The target is a BspA family leucine-rich repeat surface protein from an uncultured Brachyspira species.

Target sequence, possibly one domain of the protein: MEKEFKPKTREELEELVENESINLGDIDTSLITNMGKLFRGSNRKDFSGIETWDTSNVINMSEMFRKAENFNHNINSWDTSKVEFMDGMFQDAVNFNQPLDNWDTSHVMNMR

Starting nanobody, numbered sequentially rather than by an antibody scheme: EVQLVESGGGLVQAGGSLRLSCVASGILDEKHILAWYRQPPGNERDWVATIGKRYIHYADSVKGRFTVSRDNAKNTLYLQMNSLEPEDTATYYCWDYTRRIWGQGTLVTVSS

Predicted complex (target, then binder):
Amino acid sequence: MEKEFKPKTREELEELVENESINLGDIDTSLITNMGKLFRGSNRKDFSGIETWDTSNVINMSEMFRKAENFNHNINSWDTSKVEFMDGMFQDAVNFNQPLDNWDTSHVMNMR
Amino acid sequence: EVQLVESGGGLVQAGGSLRLSCVASGILDEKHILAWYRQPPGNERDWVATIGKRYIHYADSVKGRFTVSRDNAKNTLYLQMNSLEPEDTATYYCWDYTRRIWGQGTLVTVSS
């Protein structure tokens, strides 16, 4: 079943995620390469469906959940094989406590 | 209490055009993400198009034939429907993702 939202640009993705009435699982992220700071400092409480995001083309996850104090969703299933930047991804995400042991970080260049 | 009221539906020959309007009794600013849905007779409600500030996306079945637009000064969402086909026959509803409210619907009938 085709997901309802398919943002073409980072700016479109930002608009969708800022609207907390939109379920993240309804967003097809397959065209997105930059998720850096996407939820930085976010007050969003419901991250349901984010595990279904297609991250296979994502290069940048730098600071993606930095200071996202309510984030504690399991994203171990994400394809991180093309990710080059993860610095500060969970910095000050004080409630995050999920396994990440399935992640391939072999291409991460700037910080482990 | 904000209400959404659709208008512009009617009977049209295949290949014809209609323009639907959805007027809100409250403010529709750029932060509102709005959509058109349709319900063919005897079927479930299907997504048609979504418009935000920068985001715009169409269902594959209507791409190139339908155009969604908005006039925030008039609190109005539009759907321009061209090259209408009998399978476009449905009750068309507007939806406000931000307020989570539906309009009452306007019937479009496309005859062969």

All structures and outcomes here are computational predictions about the binding interface, not measurements.

Round 1 makes four edits to the binder: glutamate 30 to threonine, threonine 50 to glycine, tyrosine 55 to proline and tyrosine 97 to isoleucine. Our calculations indicate that together they strongly disfavor complex formation, so the parent, the best design so far, stays. The variant has no reliable placement. In the parent, Tyr55 of CDR2 lies against the target's Phe5, Pro7, Glu12 and Leu16, and hydrogen-bonds to the backbone of target Lys6. Its own backbone bonds to target Glu15. Proline lacks both the aromatic ring and a backbone NH, making it a plausible culprit, though the other edits also remove side chains that touch the target.

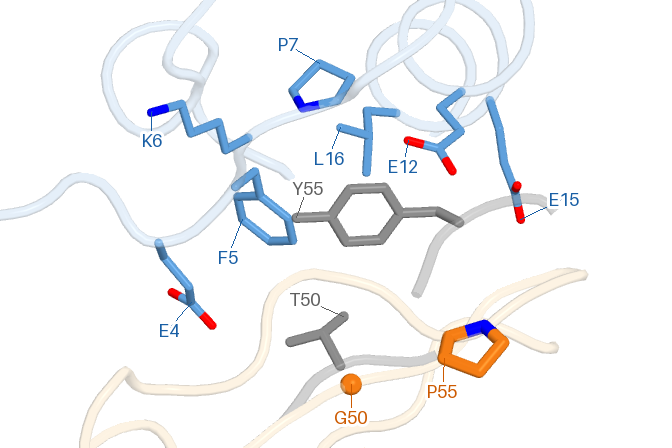
Tyrosine 55 to proline and threonine 50 to glycine, overlaid on the parent's pose near target Phe5, Pro7 and Glu15, with old side chains gray, new ones orange and target residues blue. Throughout, dashed lines are the polar contacts of just the one model drawn; the text follows the consensus of the predictions, so the two can differ.

Round 2 changes isoleucine 33 to tyrosine, lysine 53 to tyrosine, arginine 54 to glutamine and tyrosine 97 to asparagine. The variant is predicted to perform worse than the parent and is dropped. Tyr33 in CDR1 adds contact with target Phe5 and a hydrogen bond to target Glu15. However, binder positions 53, 54 and 55 all lose their backbone bonds to that glutamate, and the shorter Asn97 in CDR3 lets go of target Ser21 and Ile22. Losing the CDR2 grip on Glu15 may outweigh the gains.

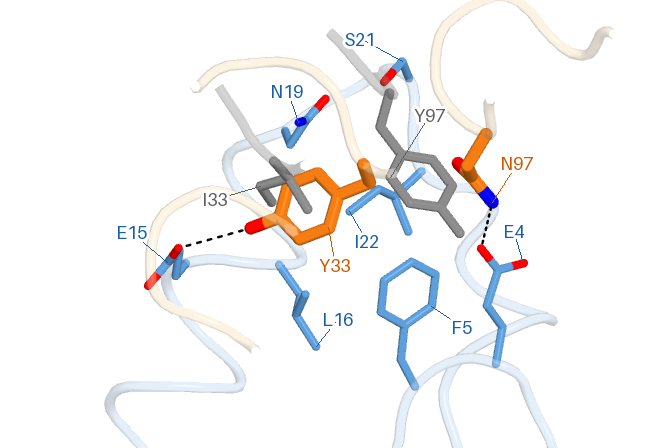
Isoleucine 33 to tyrosine and tyrosine 97 to asparagine, with target Glu4, Phe5, Glu15 and Ile22.

Round 3 changes arginine 54 to phenylalanine. Predicted engagement with the target intensifies, and this variant becomes the parent. Like the arginine, Phe54 rests against target Glu11 and bonds through its backbone to target Glu15, so its own contacts do not explain the gain. The benefit may be indirect, since the binder's His57 now touches target Lys8 and hydrogen-bonds to target Glu12.

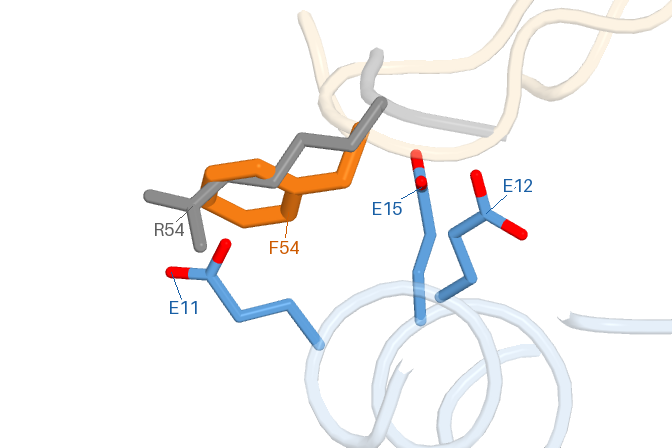
Arginine 54 to phenylalanine, with target Glu11, Glu12 and Glu15.

Round 4 changes threonine 50 to arginine. The computed binding call is about unchanged, and the parent stays. Thr50 has no consistent contact in this parent, whereas the long, positive arginine reaches target Glu4 and Phe5, forming a salt bridge with Glu4 and a hydrogen bond to its backbone. Meanwhile the binder's framework Tyr37 loses its bond to Glu4, and His57 loses its new contacts. The gains and losses seem to cancel.

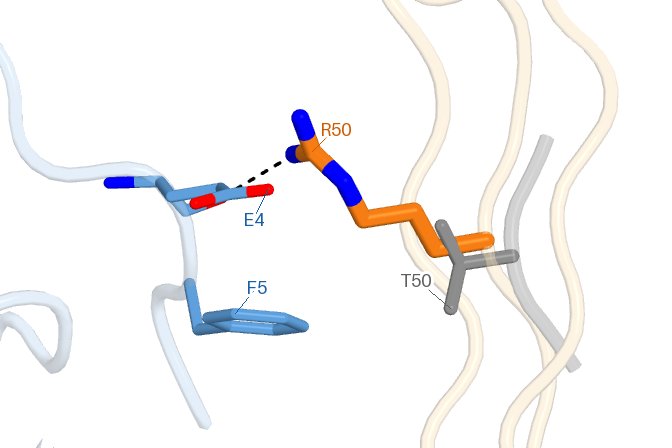
Threonine 50 to arginine, with target Glu4 and Phe5.

Round 5 changes tyrosine 55 to aspartate. The variant is expected to lose a great deal of affinity and is discarded. No credible pose emerges. Aspartate is too short to cover target Phe5, Pro7 and Leu16 as the ring does, and it would bring a negative charge close to target Glu12 and Glu15. Both effects probably contribute.

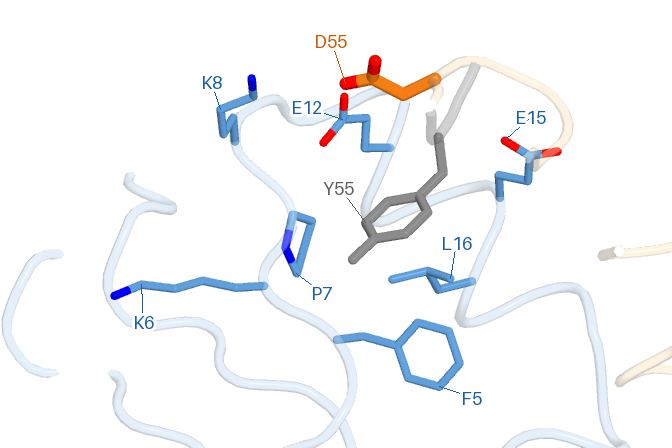
Tyrosine 55 to aspartate, overlaid on the parent's pose near target Phe5, Pro7, Glu12, Glu15 and Leu16.

Round 6 changes lysine 53 to glycine, tyrosine 55 to tryptophan, isoleucine 56 to methionine and tyrosine 97 to valine. Taken together, these edits appear to strongly disfavor binding in the model, and none is kept. The variant cannot be placed with confidence. Tryptophan is aromatic, but it is bulkier than tyrosine and has no hydroxyl to offer the backbone of target Lys6. Glycine may also loosen the binder loop that holds target Glu15. The four effects cannot be separated.

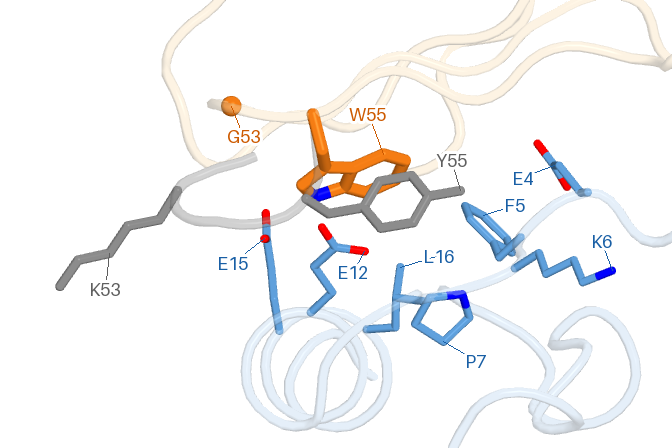
Tyrosine 55 to tryptophan and lysine 53 to glycine, with target Phe5, Lys6, Pro7 and Glu15.

Round 7 changes tyrosine 55 to leucine. Our calculations indicate that this disfavors complex formation, so the tyrosine stays. Leu55 still meets Glu12 and Leu16 on the target's helix and keeps the backbone bond to Glu15. It no longer reaches Phe5, Lys6 or Pro7 in the target's loop. A greasy side chain seems to do only half the job, while tyrosine spans both helix and loop.

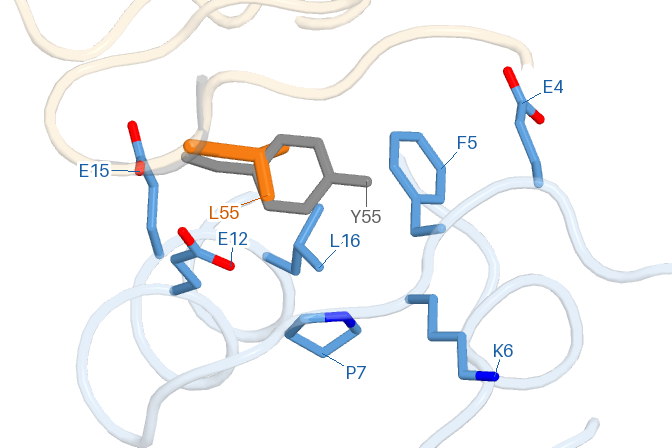
Tyrosine 55 to leucine, with target Phe5, Lys6, Pro7, Glu12 and Leu16.

Round 8 changes aspartate 29 to serine, glutamate 30 to serine, isoleucine 33 to phenylalanine and phenylalanine 54 to lysine. Against the target, the variant is predicted to perform worse than the parent, and it is set aside. Neither serine makes a lasting contact. Phe33 adds target Ile22 to the isoleucine's contacts, while Lys54 gives up target Glu11. Elsewhere a few contacts form, but the binder's His57 releases target Lys8 and Glu12, and its Thr98 loses a hydrogen bond to target Asn19. No single edit can be blamed.

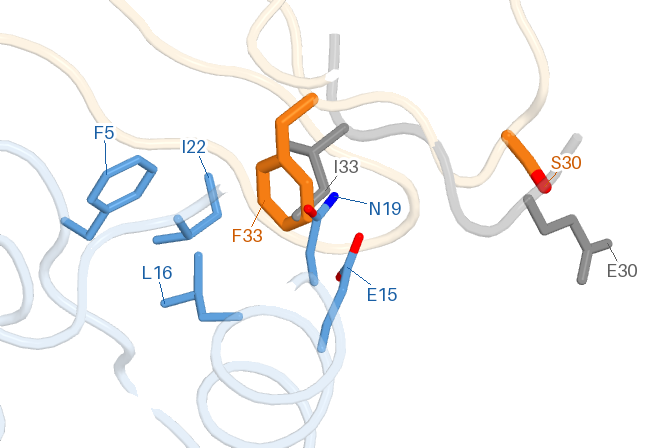
Isoleucine 33 to phenylalanine and glutamate 30 to serine, with target Glu15, Leu16, Asn19 and Ile22.

Round 9 changes lysine 53 to arginine. Modelled engagement remains about steady, and the parent keeps its lysine. Both residues bond to target Glu15 through the backbone, so exchanging one long, positive side chain for another plausibly matters little.

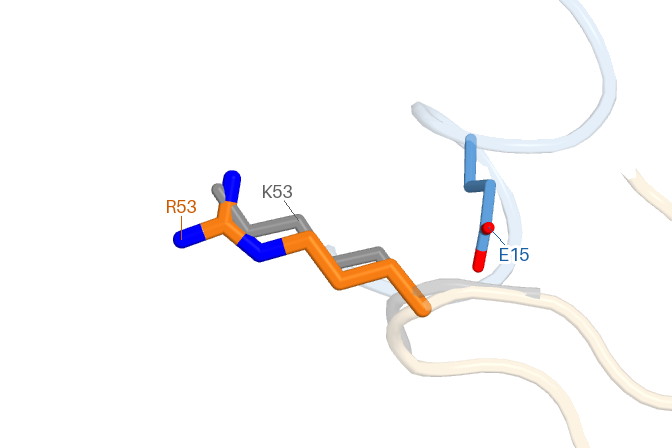
Lysine 53 to arginine, with target Glu15.

Round 10 changes threonine 98 to asparagine in CDR3. The computed binding call is improved, and Asn98 is carried forward alongside Phe54. The new residue keeps the hydrogen bond to target Asn19 but loses a backbone bond to target Ser21. In CDR2, Phe54 now leans on target Glu15 and the backbone of Ile56 bonds to target Lys8, while His57 gives up Lys8 and Glu12. An amide is a natural partner for another amide, but the contacts are mixed, and the gain may reflect a small resettling of the whole interface.

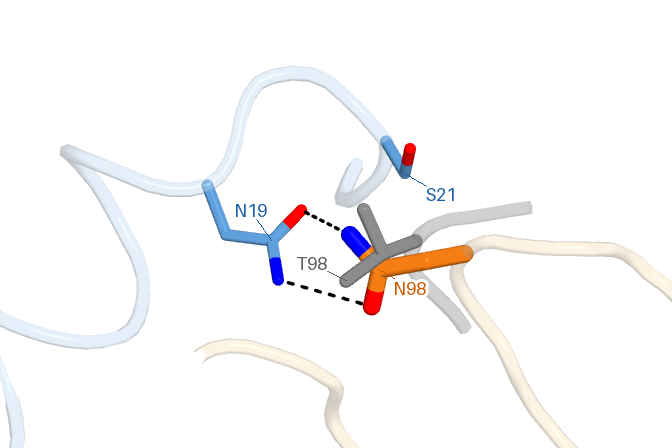
Threonine 98 to asparagine, with target Asn19 and Ser21.

Round 11 changes glycine 52 to alanine, lysine 53 to valine, tyrosine 55 to phenylalanine and arginine 100 to histidine. The variant is expected to lose much of the parent's affinity and is not kept. It finds no dependable pose. Phe55 retains the ring but lacks the hydroxyl for bonding to the backbone of target Lys6. Alanine and the branched valine could also distort the binder's backbone beside target Glu15, so this round does not establish the hydroxyl's importance.

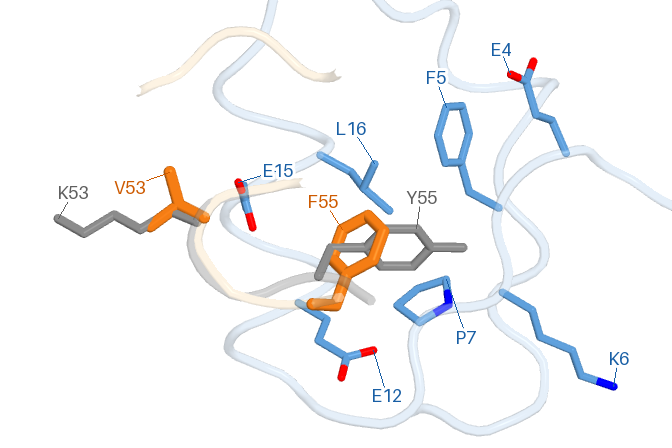
Tyrosine 55 to phenylalanine and lysine 53 to valine, with target Phe5, Lys6, Pro7 and Glu15.

Round 12 changes lysine 31 to glycine, phenylalanine 54 to tyrosine, tyrosine 55 to arginine and tyrosine 97 to arginine. As a group, these edits are predicted to strongly disfavor binding, and the parent stays. The binder adopts a different pose. Arg55 keeps only the backbone bond to target Glu15, and Gly31 loses the lysine's backbone bond to target Asn19. Arg97 sits away from target Glu4, Phe5 and Ile22, forming salt bridges with target Glu14 and Glu18 close to the like-charged target Arg10. These charge pairs apparently cannot replace the original packing.

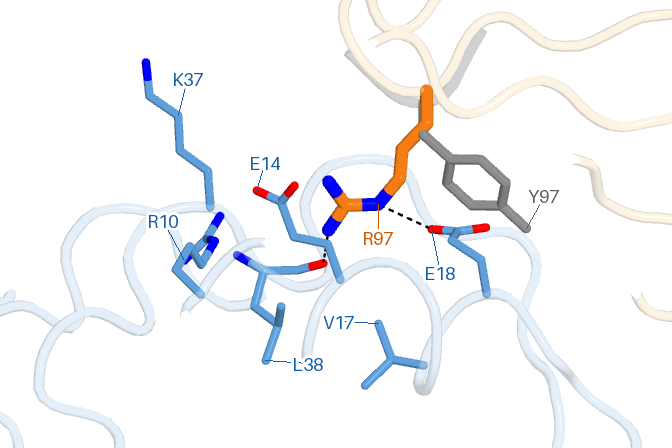
Tyrosine 97 to arginine, with the parent overlaid on the variant's pose near target Arg10, Glu14, Glu18 and Leu38.

Round 13 changes threonine 50 to arginine, phenylalanine 54 to lysine, histidine 57 to asparagine and tyrosine 97 to valine. Our calculations indicate that the combination favors complex formation, and all four edits join Asn98 in the new parent. Arg50 again packs against target Glu4 and Phe5, with a salt bridge to Glu4 and a bond to its backbone. The binder's Tyr37 and position 97 lose their hydrogen bonds to Glu4, and the small Val97 only grazes the target. Lys54 keeps its backbone bond to target Glu15, and Asn57 makes little contact. Arg50 alone was neutral in round 4, so context seems to matter. Perhaps shrinking Tyr97 leaves it more room, but no variant tests that pair alone.

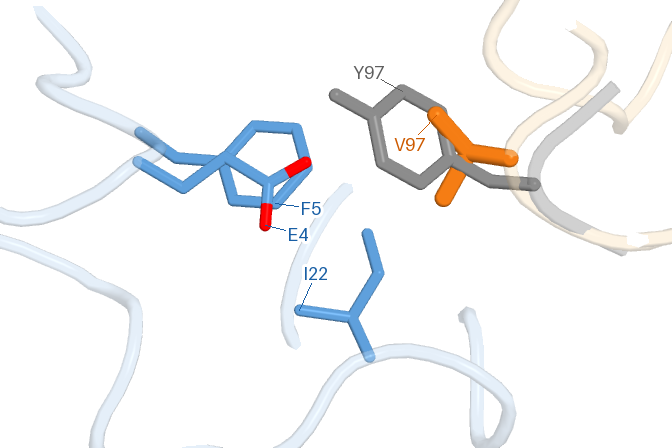
Tyrosine 97 to valine, with target Glu4, Phe5 and Ile22.

Round 14 changes tyrosine 55 to tryptophan, asparagine 57 to aspartate, asparagine 98 to leucine and arginine 100 to serine. The variant is predicted to perform far worse than the parent and is dropped. As in round 6, a design carrying Trp55 has no trustworthy pose, though again other edits accompany it. Leucine cannot make the side-chain hydrogen bond to target Asn19, and the edits at 57 and 100 make the binder more negative against a glutamate-rich surface.

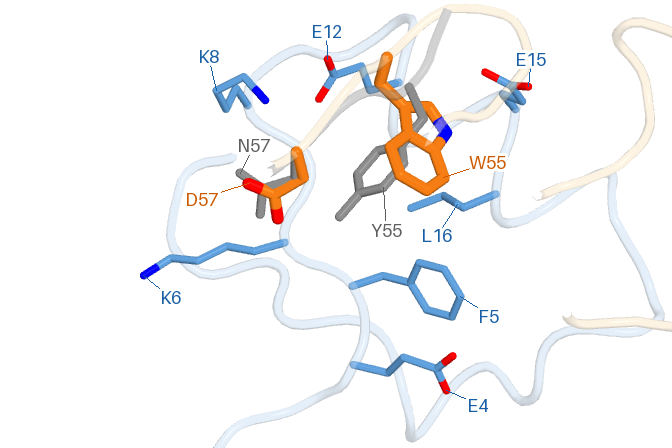
Tyrosine 55 to tryptophan and asparagine 57 to aspartate, overlaid on the parent's pose near target Phe5, Lys6, Lys8 and Glu12.

Round 15 changes tyrosine 55 to serine. Predicted engagement fades sharply, and the tyrosine is retained. Ser55 keeps the backbone bond to target Glu15 but none of the ring's packing, and its hydroxyl does not reach target Lys6. The pose shifts, bringing the binder's Ile33 and Lys54 against Glu15 while Arg50 loses its hold on target Glu4. This suggests that Tyr55 also positions the binder for its other contacts.

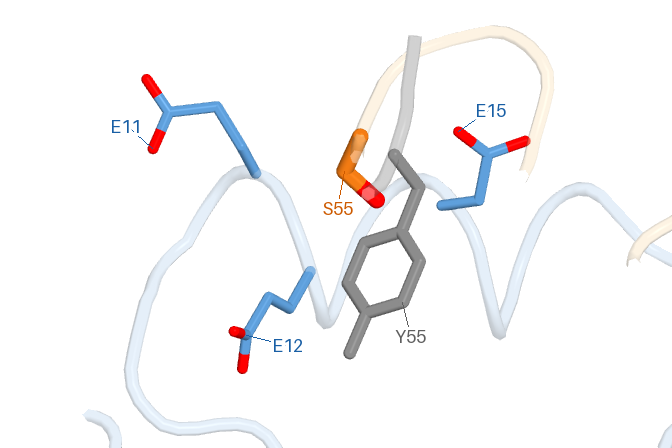
Tyrosine 55 to serine, with the parent overlaid on the variant's pose near target Glu11, Glu12 and Glu15.

Round 16 changes lysine 53 to serine, tyrosine 55 to glycine, asparagine 57 to tyrosine and arginine 100 to tyrosine. The computed binding call is greatly weakened, leaving the parent in place. The variant's position on the target is unresolved. Glycine removes the whole side chain that spans target Phe5 to Leu16, which is the likeliest cause given the single edits at 55. Tyrosines added elsewhere on the binder do not rescue it.

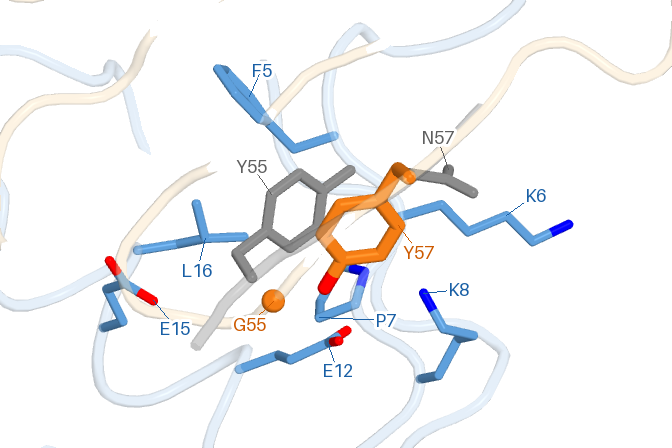
Tyrosine 55 to glycine and asparagine 57 to tyrosine, overlaid on the parent's pose near target Phe5, Lys6, Pro7 and Lys8.

Round 17 changes arginine 50 to glycine, isoleucine 56 to threonine, valine 97 to isoleucine and asparagine 98 to serine. The variant is expected to lose affinity heavily and is discarded. No convincing pose is found even though Tyr55 is intact. With neither Arg50 nor Tyr97, the binder may have too little to hold target Glu4, and serine may be too short to match Asn98 against target Asn19 and Ser21. Tyr55 alone does not seem sufficient.

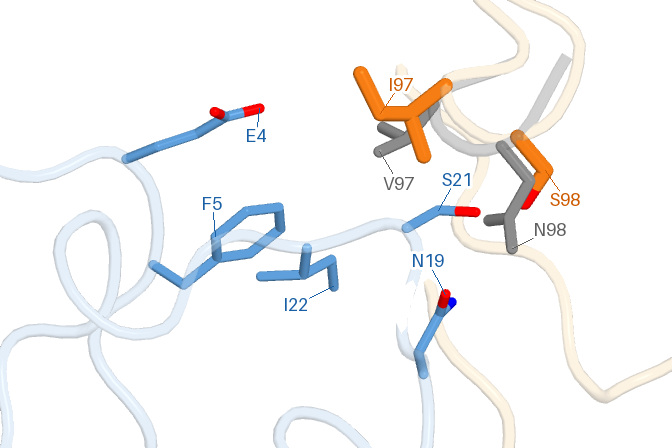
Asparagine 98 to serine and valine 97 to isoleucine, overlaid on the parent's pose near target Glu4, Asn19, Ser21 and Ile22.

Round 18 changes lysine 54 to asparagine. Taken on its own, this edit appears roughly binding-neutral in the model, so Lys54 stays. Asn54 adds contact with target Glu11 and preserves the backbone bond to target Glu15. Arginine, phenylalanine and lysine all make that same bond, which suggests that the position tolerates varied side chains and needs no positive charge.

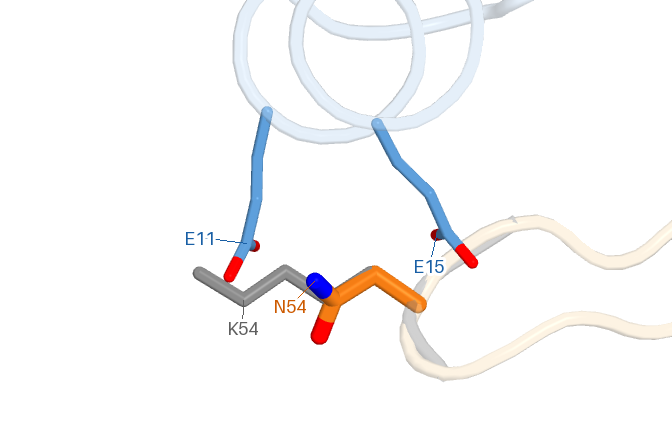
Lysine 54 to asparagine, with target Glu11 and Glu15.

Round 19 changes isoleucine 56 to tyrosine. Our calculations indicate that this is about neutral toward complex formation, and the parent stays. Tyr56 keeps the backbone bond to target Lys8 and adds packing against it. Contact with such a flexible side chain may be worth little.

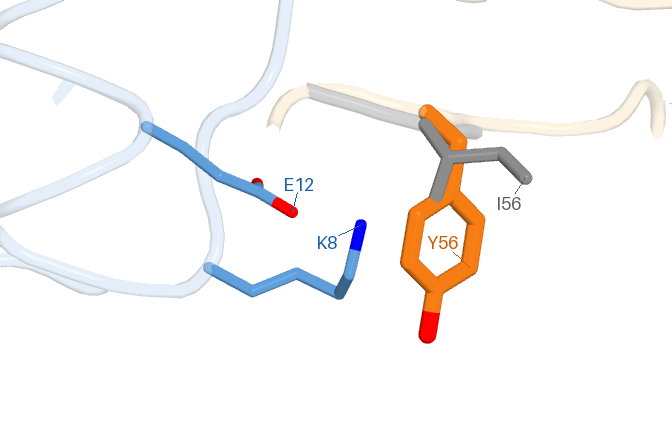
Isoleucine 56 to tyrosine, with target Lys8 and Glu12.

The best design is the one from round 13, which differs from the start by Arg50, Lys54, Asn57, Val97 and Asn98. Its modelled interface is confident, and it is predicted to bind far better than the starting nanobody.

Final sequence: EVQLVESGGGLVQAGGSLRLSCVASGILDEKHILAWYRQPPGNERDWVARIGKKYINYADSVKGRFTVSRDNAKNTLYLQMNSLEPEDTATYYCWDVNRRIWGQGTLVTVSS

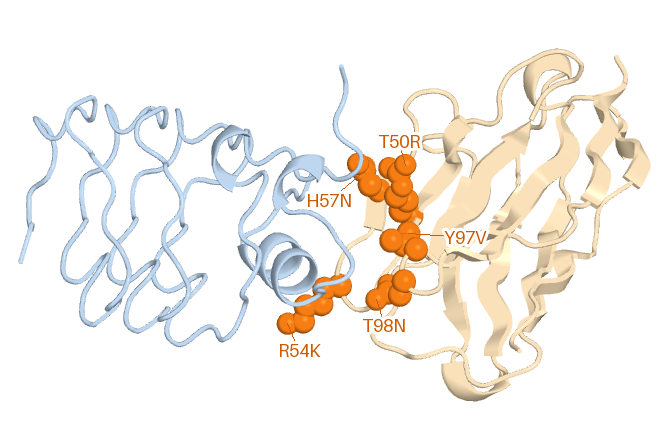
The whole final complex, with the target pale blue, the binder pale orange and the side chains that differ from the start as orange spheres.

For this target, the predictions favor a binder built around CDR2. Above all, they favor tyrosine at binder position 55, spanning the target's Phe5, Pro7, Glu12 and Leu16 and bonding to the backbone of its Lys6. Binder positions 53 to 55 hold target Glu15 through their backbone, as position 56 holds target Lys8. There is some freedom in the side chains here, with lysine or arginine at 53, lysine or asparagine at 54, and isoleucine or tyrosine at 56. On one flank, the predictions favor Arg50 against target Glu4 and Phe5, when accompanied by Val97, Lys54 and Asn57. On the other, they favor the polar Asn98 against target Asn19 and Ser21.

The predictions disfavor replacing Tyr55, especially with a small or acidic residue. They also suggest avoiding combinations that break the backbone bonds to target Glu15 or leave target Glu4 without a good partner. Extra packing or a new salt bridge is not enough by itself to improve predicted binding, particularly when it displaces existing contacts.